# Antibody recognition of a DUF4288 protein

The starting design is an antibody Fv set against a DUF4288 domain-containing protein from Bacillaceae.

Target sequence: MENIYSVKLLFEHISSPESMPNKTFEETINIVRAAKIEDVDGLVKEHFKDVTYTNAFGEITTIKLVMILDIFELVDSLEKSLEFVEVYSHHIILDDEVFIEKGY

Starting Fv, numbered sequentially along each chain: VH: QVQLQESGGGLVNLGGSMTLSCVASGFSFNYHAMSWVRQTPEKTLELVAAINGSGSKTYYPDTLKGRVTISRDNAKKTLYLQMSSLNFEDTALYYCARSDGPYLIPDYWGQGTTVTVSS VL: DIELTQSPPSLPVSLGDQVSISCRSSQSLLASKGLTLLHWYLQKPGQSPKLVIYKLSNLASGVPDRFSGSGSGTDFTLKISRVAAEDLGLYFCSQAFPGSWTFGSGTKLEIK

The two are predicted to dock like this:
Amino acid sequence: MENIYSVKLLFEHISSPESMPNKTFEETINIVRAAKIEDVDGLVKEHFKDVTYTNAFGEITTIKLVMILDIFELVDSLEKSLEFVEVYSHHIILDDEVFIEKGY
Amino acid sequence: QVQLQESGGGLVNLGGSMTLSCVASGFSFNYHAMSWVRQTPEKTLELVAAINGSGSKTYYPDTLKGRVTISRDNAKKTLYLQMSSLNFEDTALYYCARSDGPYLIPDYWGQGTTVTVSS
Amino acid sequence: DIELTQSPPSLPVSLGDQVSISCRSSQSLLASKGLTLLHWYLQKPGQSPKLVIYKLSNLASGVPDRFSGSGSGTDFTLKISRVAAEDLGLYFCSQAFPGSWTFGSGTKLEIK
């Protein structure tokens, strides 16, 4: 007895100004199974812990989940044809300032 | 659109030196790490040098350290490669490549410029 | 340096075949949980290399879904479910871990 949720997530990629002079964010859409919507926040945060990568220059990048932008329940999933929406990520590079819009 | 145009290749003498240039357009040059990758006559790919967006950090394979210098002029959107003490194994097609993001994934490559070392 | 060994070095095929190309790393390319930094390139005859797959399994822009990538920390596979003429050429895997930026030995996909 689990429902299917589509969650829109915002990640920040944190590096030194020398390697990435602008703040960088990534939005992703993920499918999560949970018994109820109240469980989704905890499941997402447990799954998406901080990730750190060091590249060939020795530069360090940390990928942090900043916020859950939206949660949507797929209400027709069990008894109707589902189209799986392609999940993709897209980097947003801001020149001067970081803008984080409210999720609804 | 992204464009990378290499130049400066040609025939060079054994033991000589070369300077290659790569002019970039169509993207924010200073936000991207850049690299020189060469393809030998046997079609193998070798990273020759890389430089981060600001120019503050460089990478050279151990076999080329001491005779290779990468540099960039962000105002001119131009990448440079200087090699000295050329030997026959330096004969190759030299590509300029742009890397995307901190993972250093070369996502656009130029057409390349050919360097041929002769005696 | 991290050595990337591809097999086979040459793979003759017929159009429509399902094919697999292997890349083996001398060290793990798992940067952290869920982040494997192995990439694939295709160099078509007379062209420069173009990115096909990045971070193990993500298709680059414009790459058809007949391509897929998979693997573990040291053993990686690129698969093409139905080879098309535009898929022919030389395939390379690649990585850029600290102190090591290398390409695979190459696999030539060509008509039998």

The Fv sits over a target turn, A56 and F57, and its flanking strands. Heavy-chain A33, A50, N52, K57, Y59 and L104 surround target F57. Light-chain A31, L35 and L37 meet target Y53, while light-chain CDR3 follows target T54 to A56.

Structures and outcomes are computed, not measured: each effect comes from comparing how a structure prediction model rates the interfaces.

## 1. Light-chain A31I

Predicted binding is improved by light-chain A31I, in CDR1. Like alanine, isoleucine rests against target Y53, but its larger hydrocarbon side chain probably covers the ring more fully. Neighbouring light-chain S32 now reaches target V51, while heavy-chain L104 leaves target A56. This mutant becomes the running best.

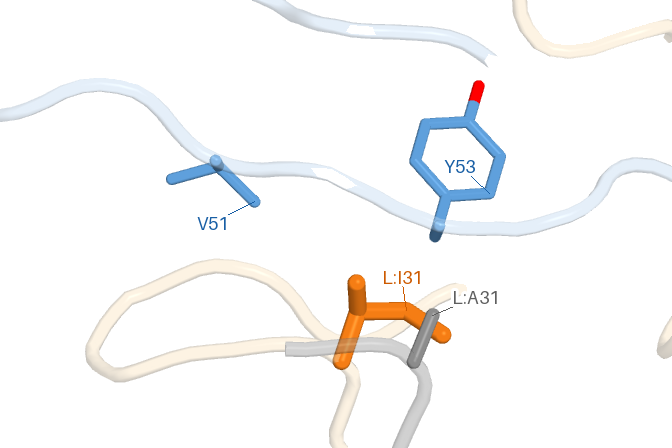
Light-chain A31I beside target V51 and Y53, with the old side chain gray, the new one orange and the target blue. Only one of the repeated predictions is pictured each time, with dashes for its possible hydrogen bonds; only those that persist from model to model count as bonds in the text.

## 2. Heavy-chain A33I, Y59F and L104W; light-chain L37V

With heavy-chain A33I, Y59F and L104W and light-chain L37V, the modelled interface deteriorates sharply, and no reliable binding arrangement emerges. The three original heavy-chain residues all border target F57, and light-chain L37 contacts target Y53. Two enlargements around one ring may overcrowd it, though no single substitution can be blamed.

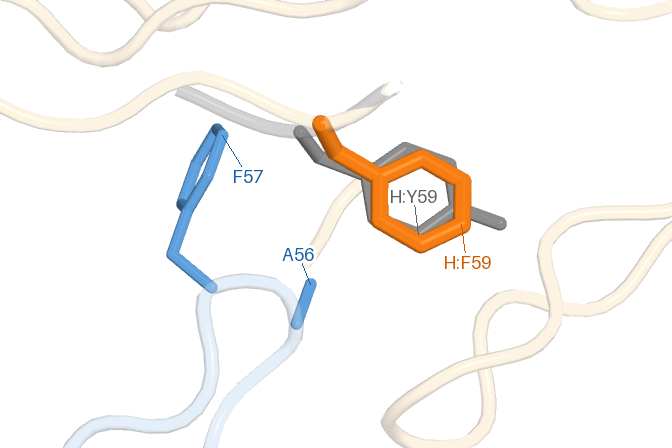
Heavy-chain Y59F with target A56 and F57.

## 3. Heavy-chain N30S

Heavy-chain N30S leaves predicted binding essentially unchanged. The CDR1 asparagine only grazes target M20, and the shorter serine makes no consistent contact, so little seems at stake here. The running best keeps asparagine.

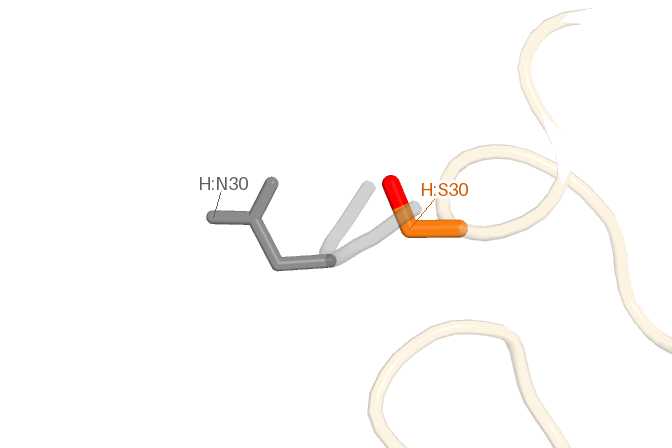
Heavy-chain N30S, with no target residue near enough to be shown.

## 4. Light-chain P98N

Light-chain P98N, in CDR3, comes out ahead in the prediction. Proline lies against target T54 and N55; asparagine instead forms a backbone-to-backbone hydrogen bond with T54. Proline lacks an amide hydrogen and restricts the chain, so removing it plausibly lets the loop pair with the target strand.

Light-chain G99 gains a backbone bond to target N55, and light-chain F97 and W101 reach target Y53 and F57 respectively, although heavy-chain Y31 loses target N22. The substitution is carried forward.

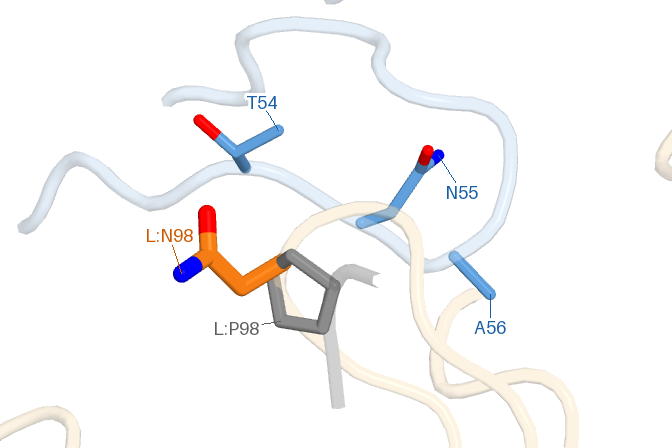
Light-chain P98N alongside target T54, N55 and A56.

## 5. Heavy-chain N52F; light-chain N98Q, G99A and W101G

Heavy-chain N52F with light-chain N98Q, G99A and W101G is far inferior by the score, and the complex cannot be modelled with confidence. The set alters both residues paired with target T54 and N55, removes the tryptophan against target A56 and F57, and adds bulk beside F57. Losing that large ring is a plausible cause, but it is not isolated.

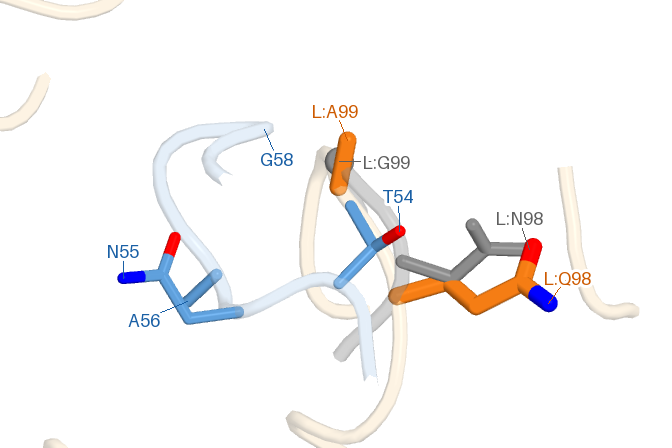
Light-chain G99A and N98Q near target T54, N55, A56 and G58.

## 6. Light-chain G99E

The modelled interface holds steady with light-chain G99E. Glutamate preserves glycine's backbone bond to target N55 and adds contact with target G58. The position evidently has room for a side chain, but this one brings no clear benefit and is not kept.

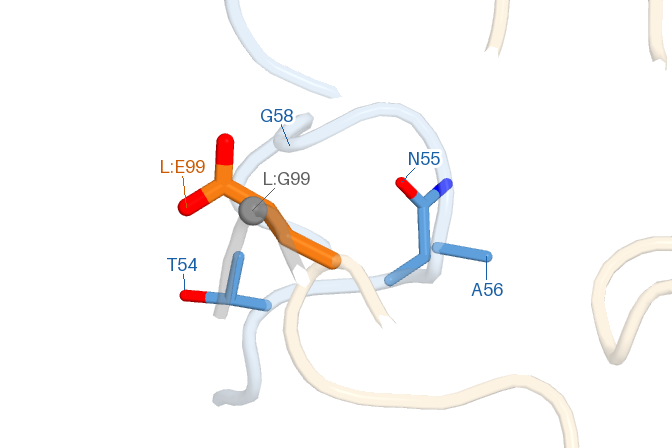
Light-chain G99E facing target T54, N55, A56 and G58.

## 7. Heavy-chain S54D

Heavy-chain S54D, in CDR2, comes out level with the running best. Serine brushes target P21, whereas aspartate leans on target M20. A carboxylate has little to offer a nonpolar methionine, which may be why the new contact adds nothing. Serine stays.

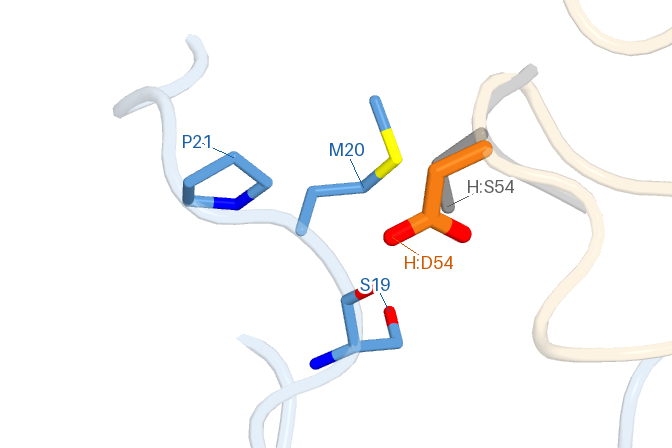
Heavy-chain S54D near target S19, M20 and P21.

## 8. Heavy-chain K57R

Predicted binding is about the same after heavy-chain K57R. Both long, positive side chains lie against target F57 and E59, and arginine also hydrogen-bonds to the F57 backbone. That bond may merely replace one to water. Lysine is retained.

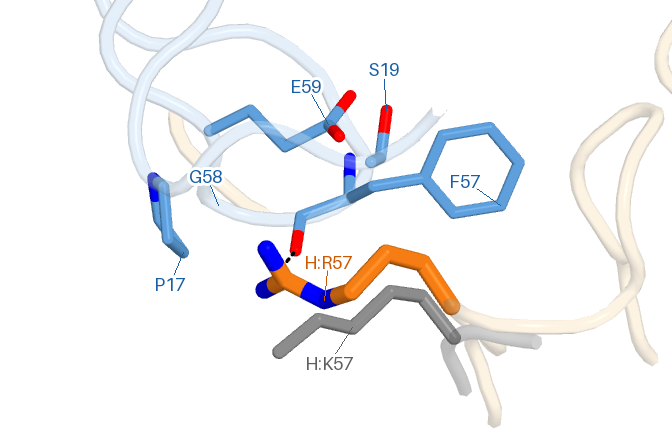
Heavy-chain K57R with target P17, S19, F57, G58 and E59.

## 9. Heavy-chain A50I

Heavy-chain A50I falls far behind in the prediction. Both residues touch target F57, but light-chain W101 now loses its contact with that ring. A new salt bridge from heavy-chain K57 to target E59 and contact between heavy-chain Y103 and target Y53 do not compensate. The branched isoleucine probably takes up space that the target ring needs.

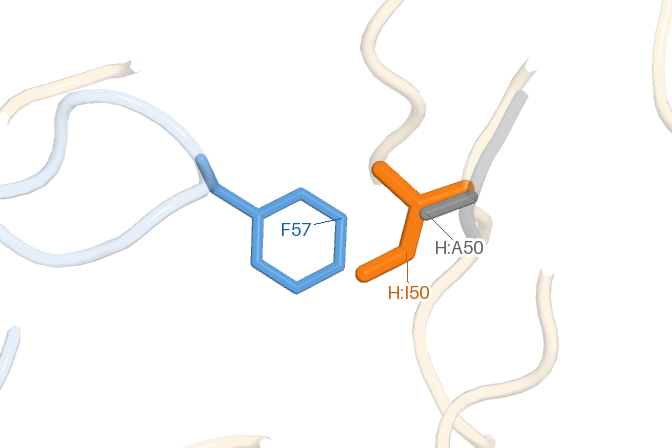
Heavy-chain A50I against target F57.

## 10. Heavy-chain P102F

Heavy-chain P102F, in CDR3, makes no real difference by the score. Proline contacts target H13 and T24; phenylalanine keeps H13 and trades T24 for M20, T61 and I63. Heavy-chain N52 and S56 pick up target S19 and E18 respectively, but heavy-chain A33 and light-chain W101 lose target F57. Gains at the rim may offset losses at the centre, and proline remains.

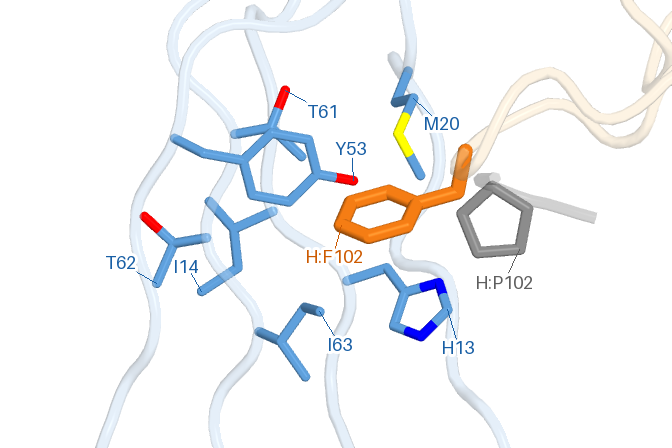
Heavy-chain P102F among target H13, M20, T61 and I63.

## 11. Light-chain F97S

With light-chain F97S, predicted binding is effectively unchanged. Serine gives up phenylalanine's contact with target Y53 and only skims target T54 to A56. The aromatic ring thus appears dispensable, perhaps because light-chain CDR1 also covers Y53. The running best stands.

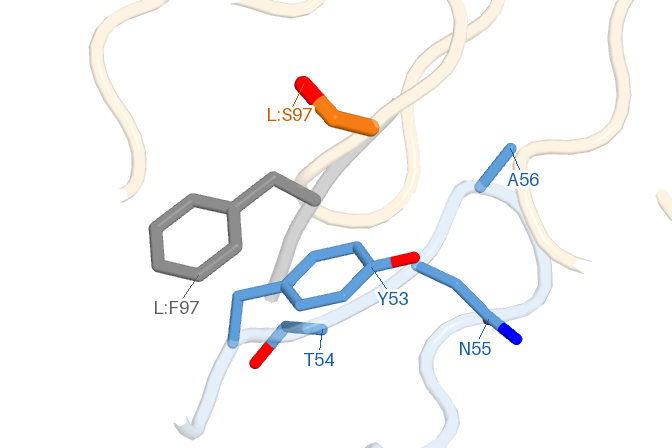
Light-chain F97S beside target Y53, T54, N55 and A56.

## 12. Heavy-chain A50S, Y103T and L104Q; light-chain F97Y

Predicted binding is greatly reduced by heavy-chain A50S, Y103T and L104Q with light-chain F97Y, and the model finds no dependable placement. In the running best, heavy-chain A50 and L104 flank target F57, heavy-chain Y103 spans target H13, E26 and I63, and light-chain F97 meets target Y53. Making several of these surfaces smaller or more polar likely weakens hydrophobic packing, though the individual effects are unresolved.

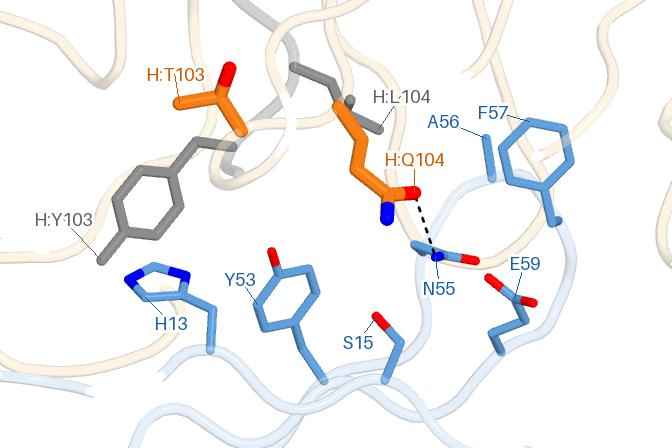
Heavy-chain L104Q and Y103T near target H13, Y53, N55, A56, F57 and E59.

## 13. Light-chain A96W

Light-chain A96W is inferior by the score. Tryptophan, like alanine, has only marginal contact with target A56. Elsewhere, heavy-chain Y103 reaches target Y53, heavy-chain L104 regains target A56, and light-chain W101 hydrogen-bonds to the A56 backbone. These gains do not explain the decline; the bulky ring may strain its own loop.

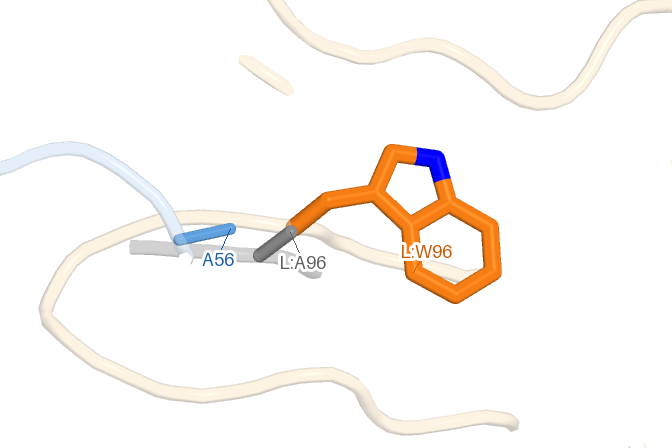
Light-chain A96W next to target A56.

## 14. Heavy-chain S28T and K57R; light-chain F97L and N98G

Heavy-chain S28T and K57R with light-chain F97L and N98G finish even in the prediction, and none is adopted. Heavy-chain position 28 stays clear of the target, and the arginine again bonds to the target F57 backbone. Leucine maintains contact with target Y53. Light-chain A96 gains a backbone bond to target A56, while light-chain W101 loses target F57.

Glycine preserves the backbone bond to target T54, suggesting that light-chain position 98 depends more on its main chain than on the asparagine side chain.

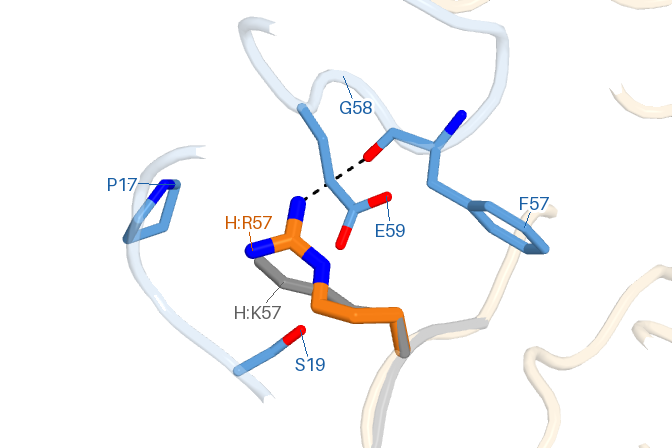
Heavy-chain K57R near target P17, F57 and E59, with the old binder overlaid on the new pose.

## 15. Heavy-chain Y103F

The modelled interface deteriorates with heavy-chain Y103F. The ring still contacts target H13, E26 and I63, and adds Y53, but the hydrogen bond to E26 disappears along with the hydroxyl. That bond probably matters because it gives the target carboxylate a polar partner beside an otherwise nonpolar ring.

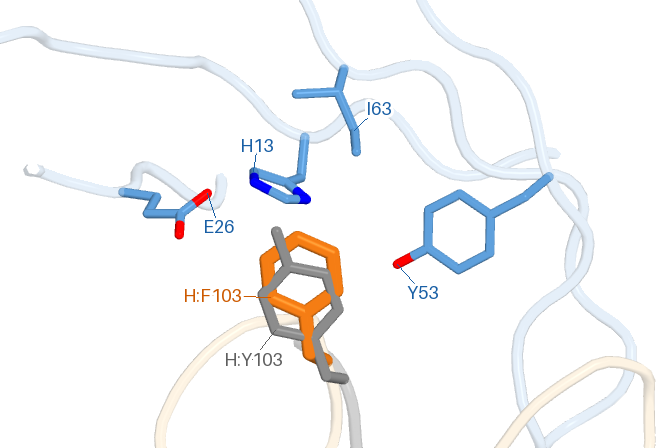
Heavy-chain Y103F among target H13, E26, Y53 and I63.

## 16. Light-chain W101Y

Light-chain W101Y comes out behind in the prediction. Tryptophan spans target A56 and F57, whereas tyrosine reaches only A56, which heavy-chain L104 also regains. The smaller ring may fill this space less well. Loss of the F57 contact is unlikely to be the whole reason, since mutants 10 and 14 lose it without a net penalty.

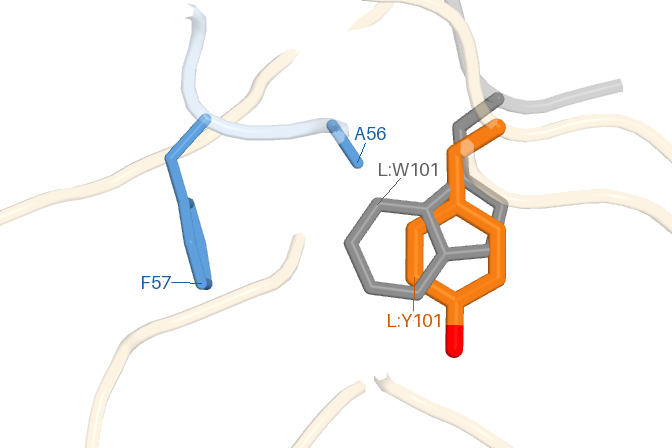
Light-chain W101Y with target A56 and F57.

## 17. Heavy-chain G53P; light-chain G34D, F97I and G99Y

Heavy-chain G53P with light-chain G34D, F97I and G99Y is superior by the score. Two glycines that lacked steady contacts give way to residues that reach the target: proline meets target M20, and aspartate hydrogen-bonds to target H47 while touching F48. Isoleucine maintains contact with target Y53. Tyrosine keeps the backbone bond to target N55 and lies across T54 and G58.

Heavy-chain N52 bonds to target E59 as heavy-chain K57 leaves it, and light-chain A96 bonds to the target A56 backbone. A wider footprint and stiffer loops may both help, but the credit cannot be divided. All four substitutions are kept.

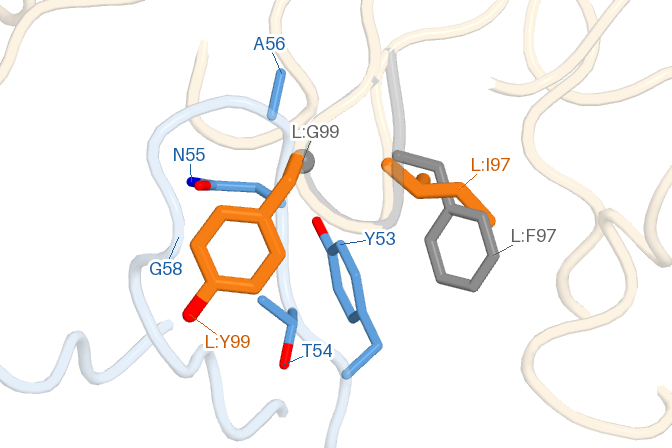
Light-chain G99Y and F97I along target Y53 to A56 and G58, with the old binder overlaid on the new pose.

## What the predictions favor

Mutant 17 is the best design overall, with a confidently modelled interface and predicted binding greatly improved over the start. It carries heavy-chain G53P and light-chain A31I, G34D, F97I, P98N and G99Y.

Final Fv: VH: QVQLQESGGGLVNLGGSMTLSCVASGFSFNYHAMSWVRQTPEKTLELVAAINPSGSKTYYPDTLKGRVTISRDNAKKTLYLQMSSLNFEDTALYYCARSDGPYLIPDYWGQGTTVTVSS VL: DIELTQSPPSLPVSLGDQVSISCRSSQSLLISKDLTLLHWYLQKPGQSPKLVIYKLSNLASGVPDRFSGSGSGTDFTLKISRVAAEDLGLYFCSQAINYSWTFGSGTKLEIK

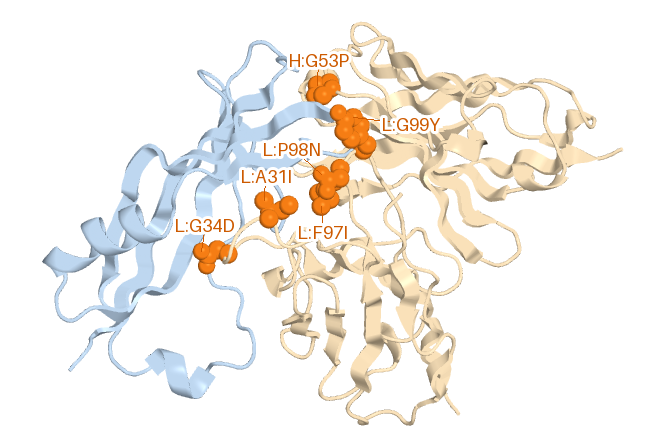
The final complex, with the target pale blue, the binder pale orange and the side chains that differ from the start as orange spheres.

The predictions favor a close-fitting pocket around target F57, with small alanine at heavy-chain position 50 and broad tryptophan at light-chain position 101. Target Y53 suits a substantial aliphatic partner at light-chain position 31, and target E26 suits the hydroxyl of heavy-chain Y103. Along target T54 to A56, they favor backbone pairing with light-chain CDR3, whose positions 97 to 99 accept varied side chains. Reaching target M20 and H47 may help, though that evidence comes from a combined mutant.

They disfavor proline at light-chain position 98, added bulk at heavy-chain position 50 or light-chain position 96, and replacing several residues around target F57 at once. Extra contacts at the rim do not by themselves improve predicted binding.